Shaping a helical minibinder against a DUF5675 protein

The starting design is a helical minibinder of 94 residues that rests its first and fourth helices against the strands and nearby loops of its target, a bacterial DUF5675 domain-containing protein. All structures and outcomes here are computed, and no affinity has been measured.

Target sequence: MNFIRVIIARRYEIHQTPGSLYVFDHDRAIANVKTLELPWLNNIRRESCIPPGTYDCERFDHPRMGQCWLLNDVPDRSEIMIHAGNFASGKKVDIEGCIMPGLRFIDINLDGNLDVADSVKAMNILRAILPDKFKLTIL

Starting binder: SAQEAALRELKRILRQILPNRAPDIIATSGPERARLYRDVTDEDIAELVRQAIRAARRKHGNFDLTNPAEFNRALILVHAELMRLGDEHAARNQ

Structure prediction before any mutation:
Amino acid sequence: MNFIRVIIARRYEIHQTPGSLYVFDHDRAIANVKTLELPWLNNIRRESCIPPGTYDCERFDHPRMGQCWLLNDVPDRSEIMIHAGNFASGKKVDIEGCIMPGLRFIDINLDGNLDVADSVKAMNILRAILPDKFKLTIL
Amino acid sequence: SAQEAALRELKRILRQILPNRAPDIIATSGPERARLYRDVTDEDIAELVRQAIRAARRKHGNFDLTNPAEFNRALILVHAELMRLGDEHAARNQ
Repeated sequence: MNFIRVIIARRYEIHQTPGSLYVFDHDRAIANVKTLELPWLNNIRRESCIPPGTYDCERFDHPRMGQCWLLNDVPDRSEIMIHAGNFASGKKVDIEGCIMPGLRFIDINLDGNLDVADSVKAMNILRAILPDKFKLTIL
Repeated sequence: SAQEAALRELKRILRQILPNRAPDIIATSGPERARLYRDVTDEDIAELVRQAIRAARRKHGNFDLTNPAEFNRALILVHAELMRLGDEHAARNQ
């Protein structure tokens, strides 16, 4: 049994939710990437990020996106995953409640809202270090 | 004791997830985040974490930190107090 713990610390904004994802081996952080989610809108399907809490995550081989992680038992939501993507607000939105990791925040499409860049690189970092199953705590 | 060891683990985790404490381990830097907390010392952070633990205990009672579900619950609740106290500390120093 690995002692991996994954924590997302969020910073809620009006139009989106940036954050930091930390991977801990016991109590020592071994990786840190950025995350981007939808704004908190009371867990409304397709519009909101998911509630804070602890979720069981499992590796999932998505037909189009490749390996990602599915979050189990999210209240009133389905198919919530950690997967690659860039945009959570403005002219383009890539997610309906999923969590997009990345390496930096930048305004990619010049719409005034920050996006995440290098999302595939961030996913590859996580793929290299995360087990098939782990607990994710969103603060 | 096992509870004291778990408490030390909780404190170490909380100190590492603050914006100006992101570890330099894999492909991440927090220079933008570090600017928000540039003048907050390690000692200030340690004291804020201690205060957040006391506040969470006052509001929610003691936690059995050796129980994994209670440890995760403590993470969530203590972090909430830490953010509140950190905001108050930052506002006081403006």

On binder helix 1, Ile13, Gln16 and Ile17 gather around target Phe24. Ile17 also meets target Tyr22, and Gln16 hydrogen bonds to the backbone of target Asp27 and Ala29. Glu9, Arg12 and Ile13 lie against target Asp27, with Arg12 forming a salt bridge.

On binder helix 4, Phe71 rests against target Arg5, and Asn72 hydrogen bonds to it. Leu75 touches target Ile7, Ile76 covers target Gly53 and Thr137, and His79 meets target Leu139. From helix 2, binder Arg33 comes close to another positive charge, target Arg11.

Each design below is compared with its parent, the best design so far. Residues belong to the binder unless marked as the target's.

1. Arg12 to Gln with Ile13 to Leu ranks worse than the starting design. Gln12 still touches target Asp27 but has no charge for a salt bridge. Leu13 keeps isoleucine's partners, while Glu9 loses contact with target Asp27. The altered branching at position 13 may fit less well, though its effect cannot be separated from the lost charge.

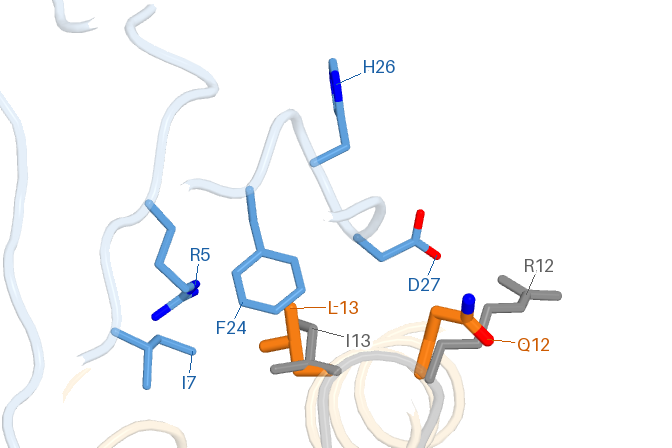
Ile13 to Leu and Arg12 to Gln, with old side chains in gray, new ones in orange, and target residues including Phe24 and Asp27 in blue. These views use one predicted model apiece and draw its polar contacts as dashes; the text counts only contacts that most of the models share.

2. Ala27 to Glu and Asn72 to Leu are predicted to impair binding severely. The binder can no longer be placed reliably. Ala27 has no lasting contact in the parent, whereas Asn72 meets target Arg5 and Thr54, so a hydrophobic leucine in that polar setting is the likelier cause.

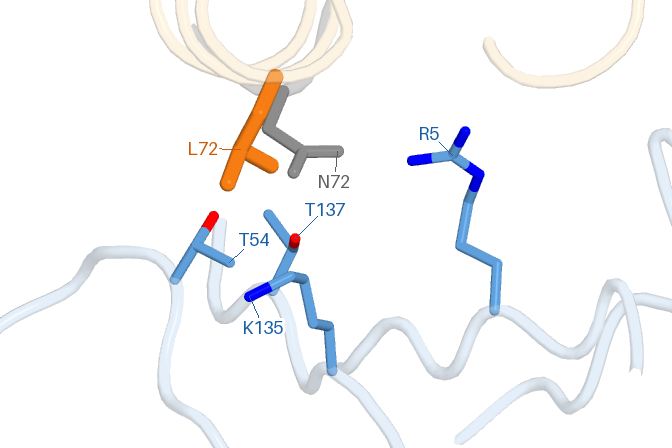
Asn72 to Leu, overlaid on the parent's pose near target Arg5 and Thr54.

3. With Asn72 to Glu and His79 to Ile, predicted binding is far weaker. Glutamate might seem a natural partner for target Arg5, but no dependable binding mode emerges. Its extra length may be awkward, or isoleucine may be a poor replacement for the histidine ring against target Leu139.

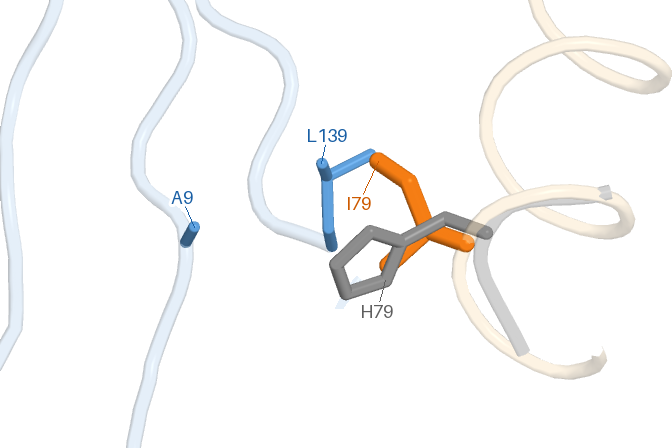
His79 to Ile, overlaid on the parent's pose beside target Ala9 and Leu139.

4. The design combining Arg12 to Gly, Gln16 to Met and Leu75 to Met underperforms badly in silico. Met75 still reaches target Ile7, but positions 12 and 16 let go and the binder shifts. Losing the salt bridge and the backbone hydrogen bonds together probably loosens helix 1 around target Asp27.

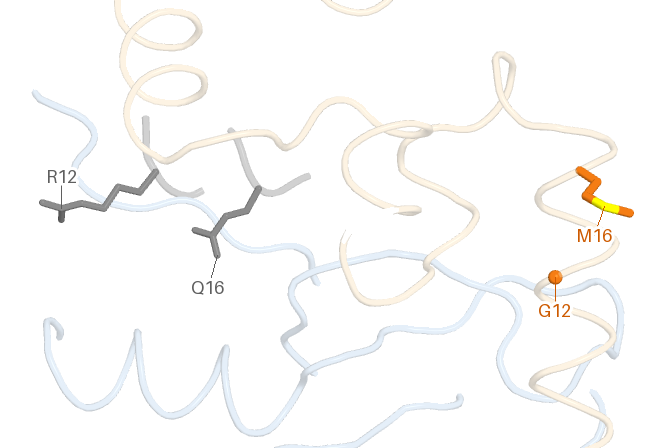
Gln16 to Met and Arg12 to Gly, with the parent superimposed on the new pose.

5. Arg21 to Thr, Arg50 to Asp and Pro68 to Glu are predicted to improve binding, and this design becomes the parent. None of the old side chains holds the target consistently, and of the new ones only Glu68 grazes it, at target Phe3 and Lys135. The binder becomes more negative, but the contacts do not explain the gain.

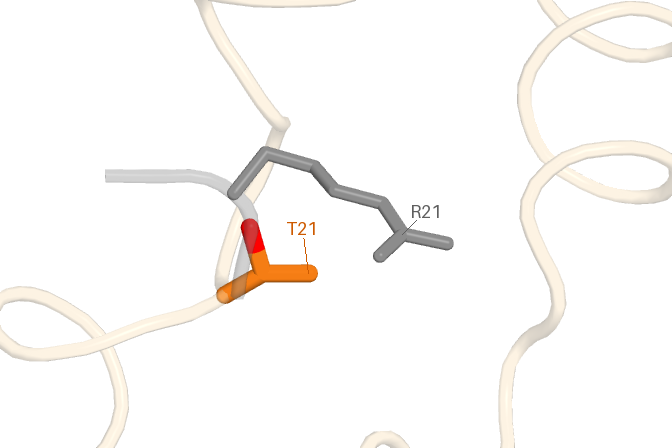
Arg21 to Thr, with the parent superimposed on the new pose.

6. Asn20 to Asp, Ala22 to Ile and Gln94 to Ala leave predicted binding about the same, so the parent stays. Unlike asparagine, Asp20 touches and hydrogen bonds to target Tyr22, while the other two positions remain out of contact. The new bond may only repay the cost of taking water away from a carboxylate.

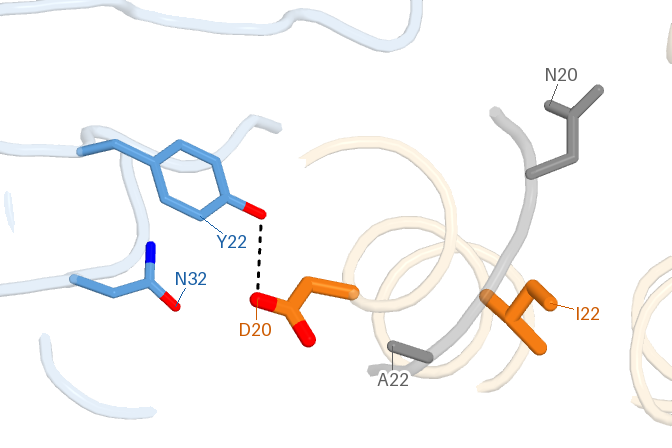
Asn20 to Asp and Ala22 to Ile near target Tyr22 and Asn32, with the parent superimposed on the new pose.

7. Arg12 to Ser plus Asn20 to Asp is predicted to be harmless, with no gain to carry forward. Ser12 replaces the salt bridge to target Asp27 with a hydrogen bond, and Asp20 bonds to target Arg11, Ser20 and Tyr22. Meanwhile, Gln16 loses its bond to target Ala29 and Asn72 its bond to target Arg5. These gains and losses may cancel.

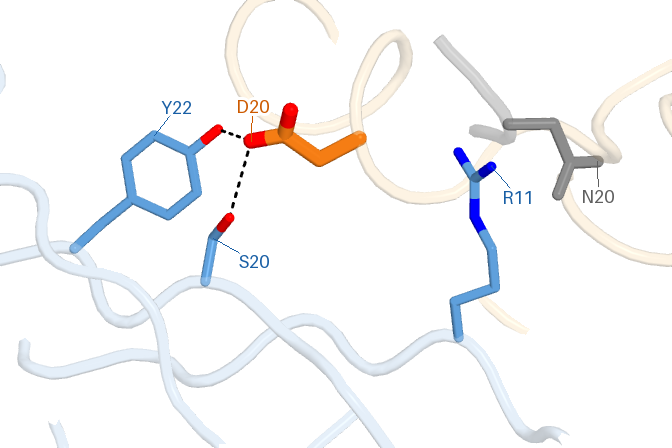
Asn20 to Asp among target Arg11, Ser20 and Tyr22, with the parent superimposed on the new pose.

8. Ile13 to Ser together with Ile76 to Ser ranks far worse. Ser13 stays against target Phe24 and hydrogen bonds to target Arg5, but Phe71 and Asn72 lose that arginine. Where Ile76 covers target Gly53, Thr137 and Leu139, serine only brushes the last. Small polar groups probably cannot replace the surface that two isoleucines bury.

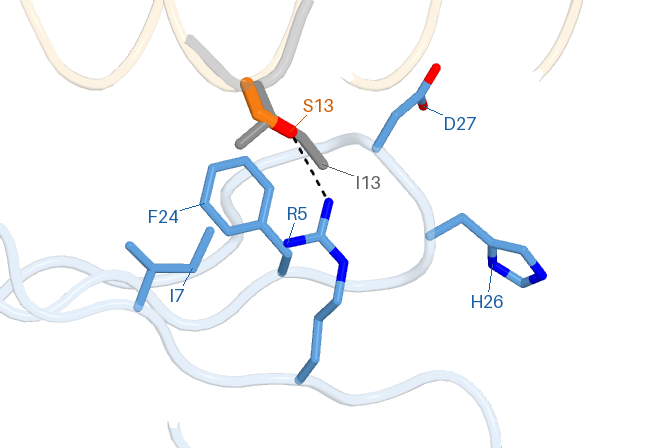
Ile13 to Ser near target Arg5, Ile7, Phe24 and Asp27.

9. After Ile13 to Phe, Ser29 to Glu and Asn72 to Leu, predicted binding is much weaker. Phe13 adds contacts with target Arg5 and Ile7, and Glu29 gains a salt bridge to target Arg11 while approaching the negative target Glu13. Leu72 cannot hydrogen bond to target Arg5. Crowding, repulsion or lost polarity could each outweigh the added contacts.

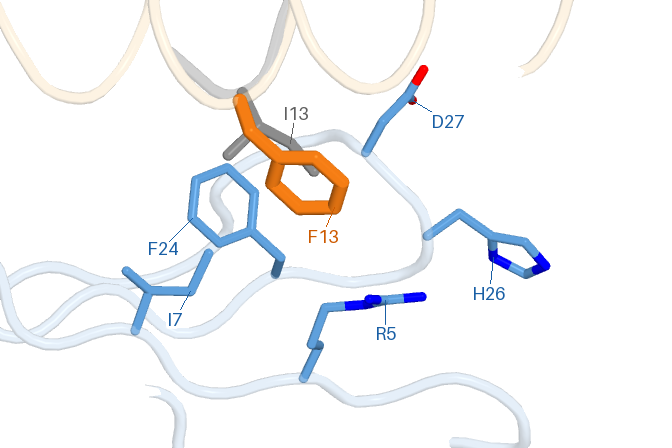
Ile13 to Phe near target Arg5, Ile7, Phe24 and Asp27.

10. Asn20 to Ser, Glu68 to Arg and Leu75 to Val are predicted to be very harmful. The shorter Val75 gives up light contacts with target Ile7 and Leu139, and position 68 leaves target Phe3 and Lys135. The binder moves, breaking a salt bridge between Asp87 and target Arg11. Reduced reach, or a positive charge near that lysine, may be responsible.

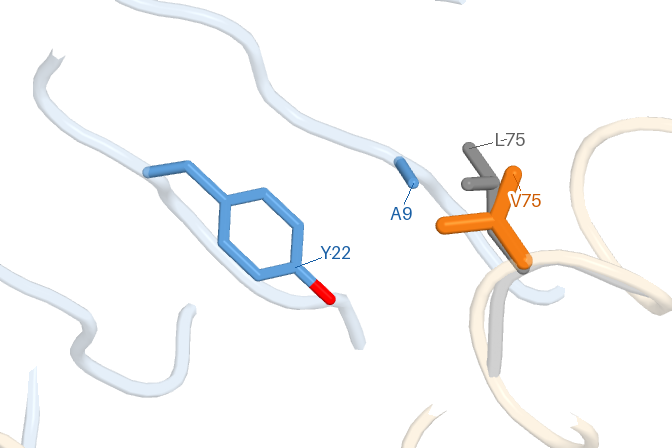
Leu75 to Val with target Ala9 and Tyr22, the parent superimposed on the new pose.

11. Ile17 to Thr with Asp24 to Thr ranks far worse, and the binder's placement becomes uncertain. In the parent, Ile17 nestles among target Ile7, Tyr22 and Phe24, while Asp24 hydrogen bonds to target Ser20. Threonine is branched like isoleucine but smaller and polar, so it probably suits that hydrophobic patch poorly. Replacing Asp24 may add to the cost.

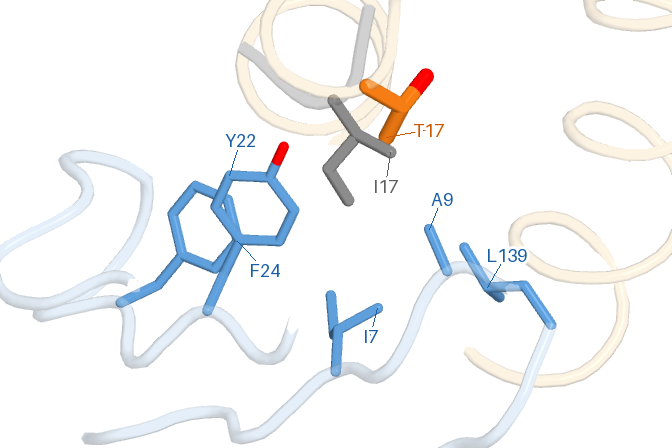
Ile17 to Thr, overlaid on the parent's pose by target Ile7, Tyr22 and Phe24.

12. Thr28 to Tyr and Met83 to Asp are predicted to impair binding greatly, leaving no trustworthy model of the complex. The parent's Thr28 lies against target Pro18 and Phe105, where tyrosine may be too large. Met83 only skims target Arg11, but aspartate is a poor helix former and could unsettle helix 4.

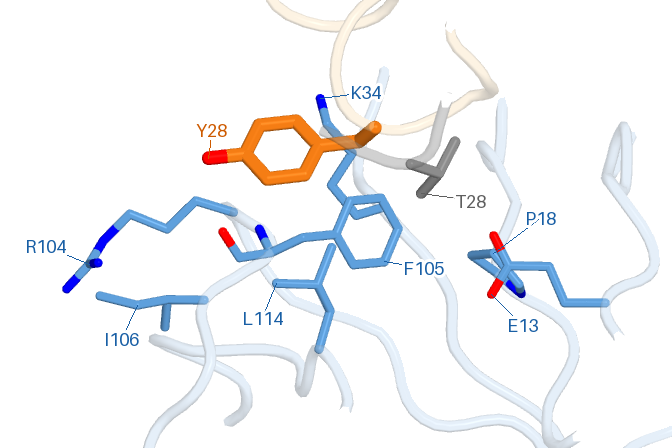
Thr28 to Tyr, overlaid on the parent's pose near target Pro18, Phe105 and Leu114.

13. The design with Glu9 to Arg and Thr28 to Lys ranks about level with the parent and is not kept. Arg9 still touches target Asp27 but lacks glutamate's salt bridge to target Arg5. Lys28 gives up threonine's contacts with target Pro18 and Phe105. Neither lost interaction appears essential here.

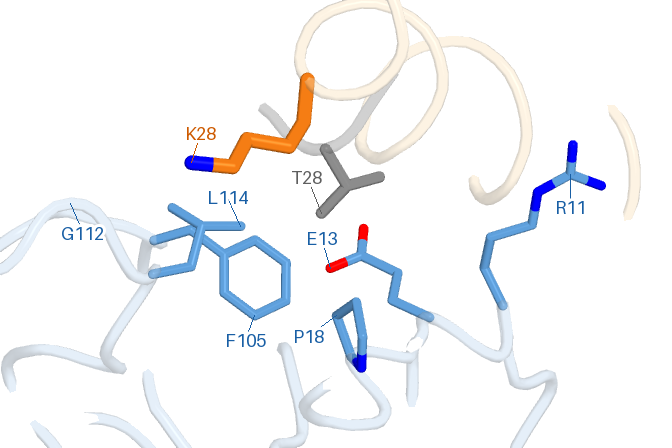
Thr28 to Lys near target Arg11, Glu13, Pro18 and Phe105.

14. Asn20 to Gly, Pro23 to Gln and Glu68 to Pro outperform the parent in silico, and all three are carried forward. Gly20 now brushes target Tyr22, position 23 stays out of contact, and Pro68 drops glutamate's faint contacts. That explains little. Removing a proline and adding a flexible glycine may let helix 1 settle differently.

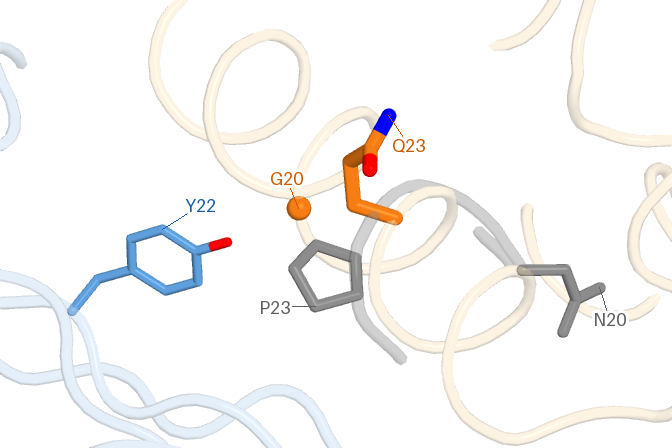
Asn20 to Gly and Pro23 to Gln near target Tyr22, with the parent superimposed on the new pose.

15. With Phe71 to Ala, Leu75 to Phe and Ile76 to Phe, predicted binding is far weaker, and no convincing complex forms. Alanine removes the ring that lies against target Arg5. The two new rings may also be too bulky for the places that leucine and isoleucine occupy near target Ile7, Thr137 and Leu139.

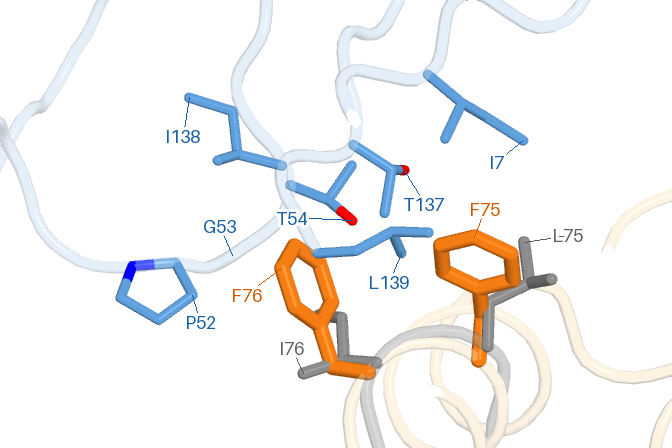
Ile76 to Phe and Leu75 to Phe, overlaid on the parent's pose by target Ile7, Gly53, Thr137 and Leu139.

16. Ile25 to Arg plus Leu75 to Tyr ranks far worse, again without a reliable placement. The parent's Ile25 leans on target Arg11, so arginine there would bring two positive charges together. Tyrosine may also overfill the space where Leu75 lightly meets target Ile7 and Leu139.

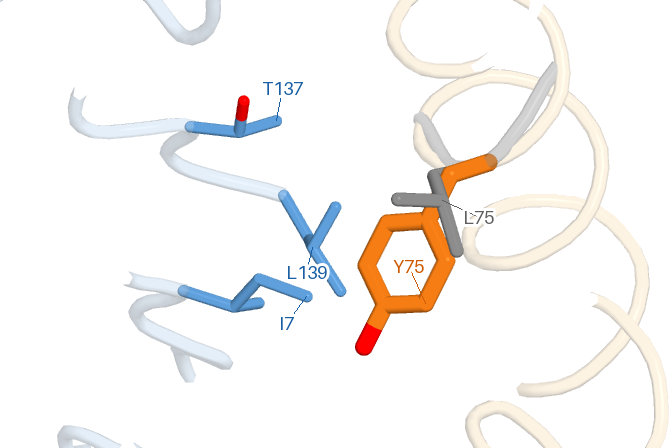
Leu75 to Tyr, overlaid on the parent's pose beside target Ile7, Thr137 and Leu139.

17. Gln16 to Trp, Ile17 to Phe and His79 to Trp underperform by a wide margin in silico. Trp16 lies against target Tyr22, Phe24 and Ala29, and both Phe17 and Trp79 extend to target Ala9. However, glutamine's bonds to the target backbone vanish, as does the bond from Asp24 to target Ser20. Extra aromatic surface seems a poor exchange for these polar contacts.

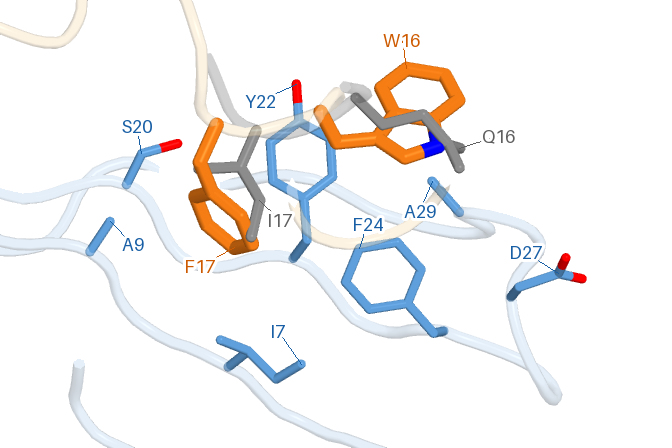
Ile17 to Phe and Gln16 to Trp near target Tyr22, Phe24, Asp27 and Ala29.

18. Pro68 to Glu and Gly86 to Leu are predicted to be helpful, and both are kept. Glu68 just reaches target Lys135, position 86 remains off the interface, and Ile17 loses contact with target Ile7. Since exchanges of proline and glutamate at position 68 have accompanied gains in both directions, leucine steadying helix 4 is a plausible explanation, though it is not tested alone.

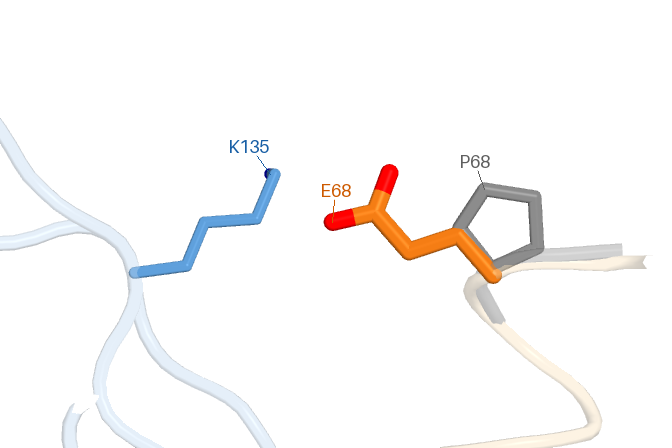
Pro68 to Glu beside target Lys135.

19. Glu9 to Phe, Gln16 to Asn and His79 to Tyr rank worse than the parent. Tyr79 adds contact with target Ala9 and a hydrogen bond to the backbone of target Arg10. Phe9 loses the salt bridge to target Arg5, and Asn16 keeps target Phe24 but no longer bonds to the backbone of target Asp27 and Ala29. Being one carbon shorter than glutamine, asparagine probably cannot reach.

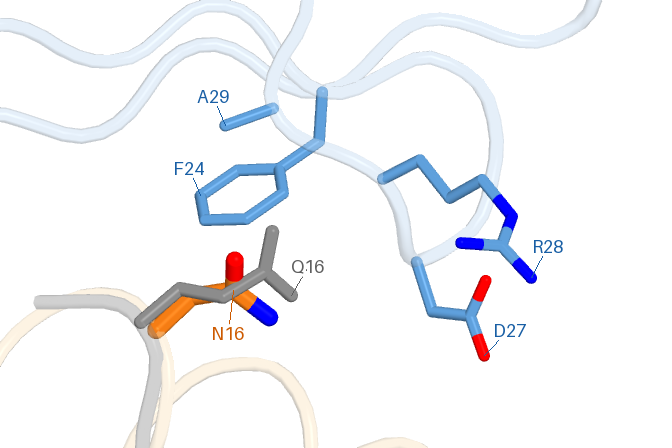
Gln16 to Asn near target Phe24, Asp27, Arg28 and Ala29.

The best design overall is design 18, which ranks far better than the start and has a confidently predicted interface. It carries Asn20 to Gly, Arg21 to Thr, Pro23 to Gln, Arg50 to Asp, Pro68 to Glu and Gly86 to Leu.

Final binder: SAQEAALRELKRILRQILPGTAQDIIATSGPERARLYRDVTDEDIAELVDQAIRAARRKHGNFDLTNEAEFNRALILVHAELMRLLDEHAARNQ

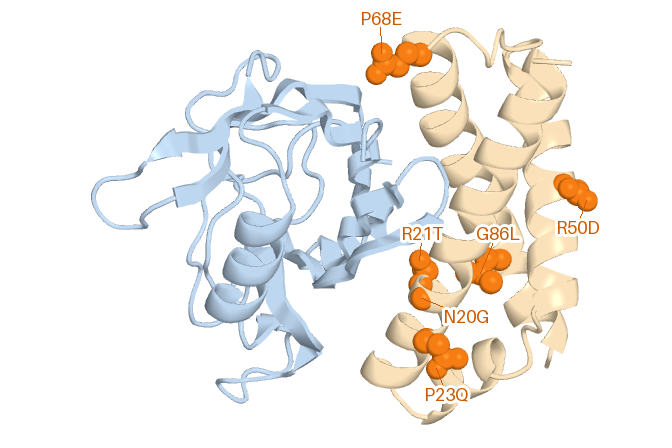
The final complex, with the target in pale blue, the binder in pale orange, and side chains that differ from the start as orange spheres.

What does this target want from a binder? Every design changes several residues, so preferences at single positions are inferences. On helix 1, the predictions favor isoleucine at positions 13 and 17 against target Phe24, with Ile17 also meeting target Tyr22. Position 16 suits glutamine, whose amide reaches the target backbone. Glu9 and Arg12 form salt bridges with target Arg5 and Asp27, respectively, although each is replaced in one design without a net cost.

On helix 4, the predictions favor the Phe71 ring and the neutral, polar Asn72 at target Arg5, medium aliphatic side chains at positions 75 and 76, and His79 against target Leu139. In the final model, the far end of helix 1 also engages: Asp24 meets target Ser20 and Lys34, Ile25 and Thr28 meet target Arg11, and Asp24 and Thr28 touch target Phe105. Nearby, Arg33 pairs with target Glu13.

The predictions disfavor small polar residues at the hydrophobic anchors, bulky aromatics in place of those anchors, and substitutions that remove Gln16's bonds to the target backbone. They favor preserving the original contact residues and adjusting the scaffold around them, which is where every retained substitution lies.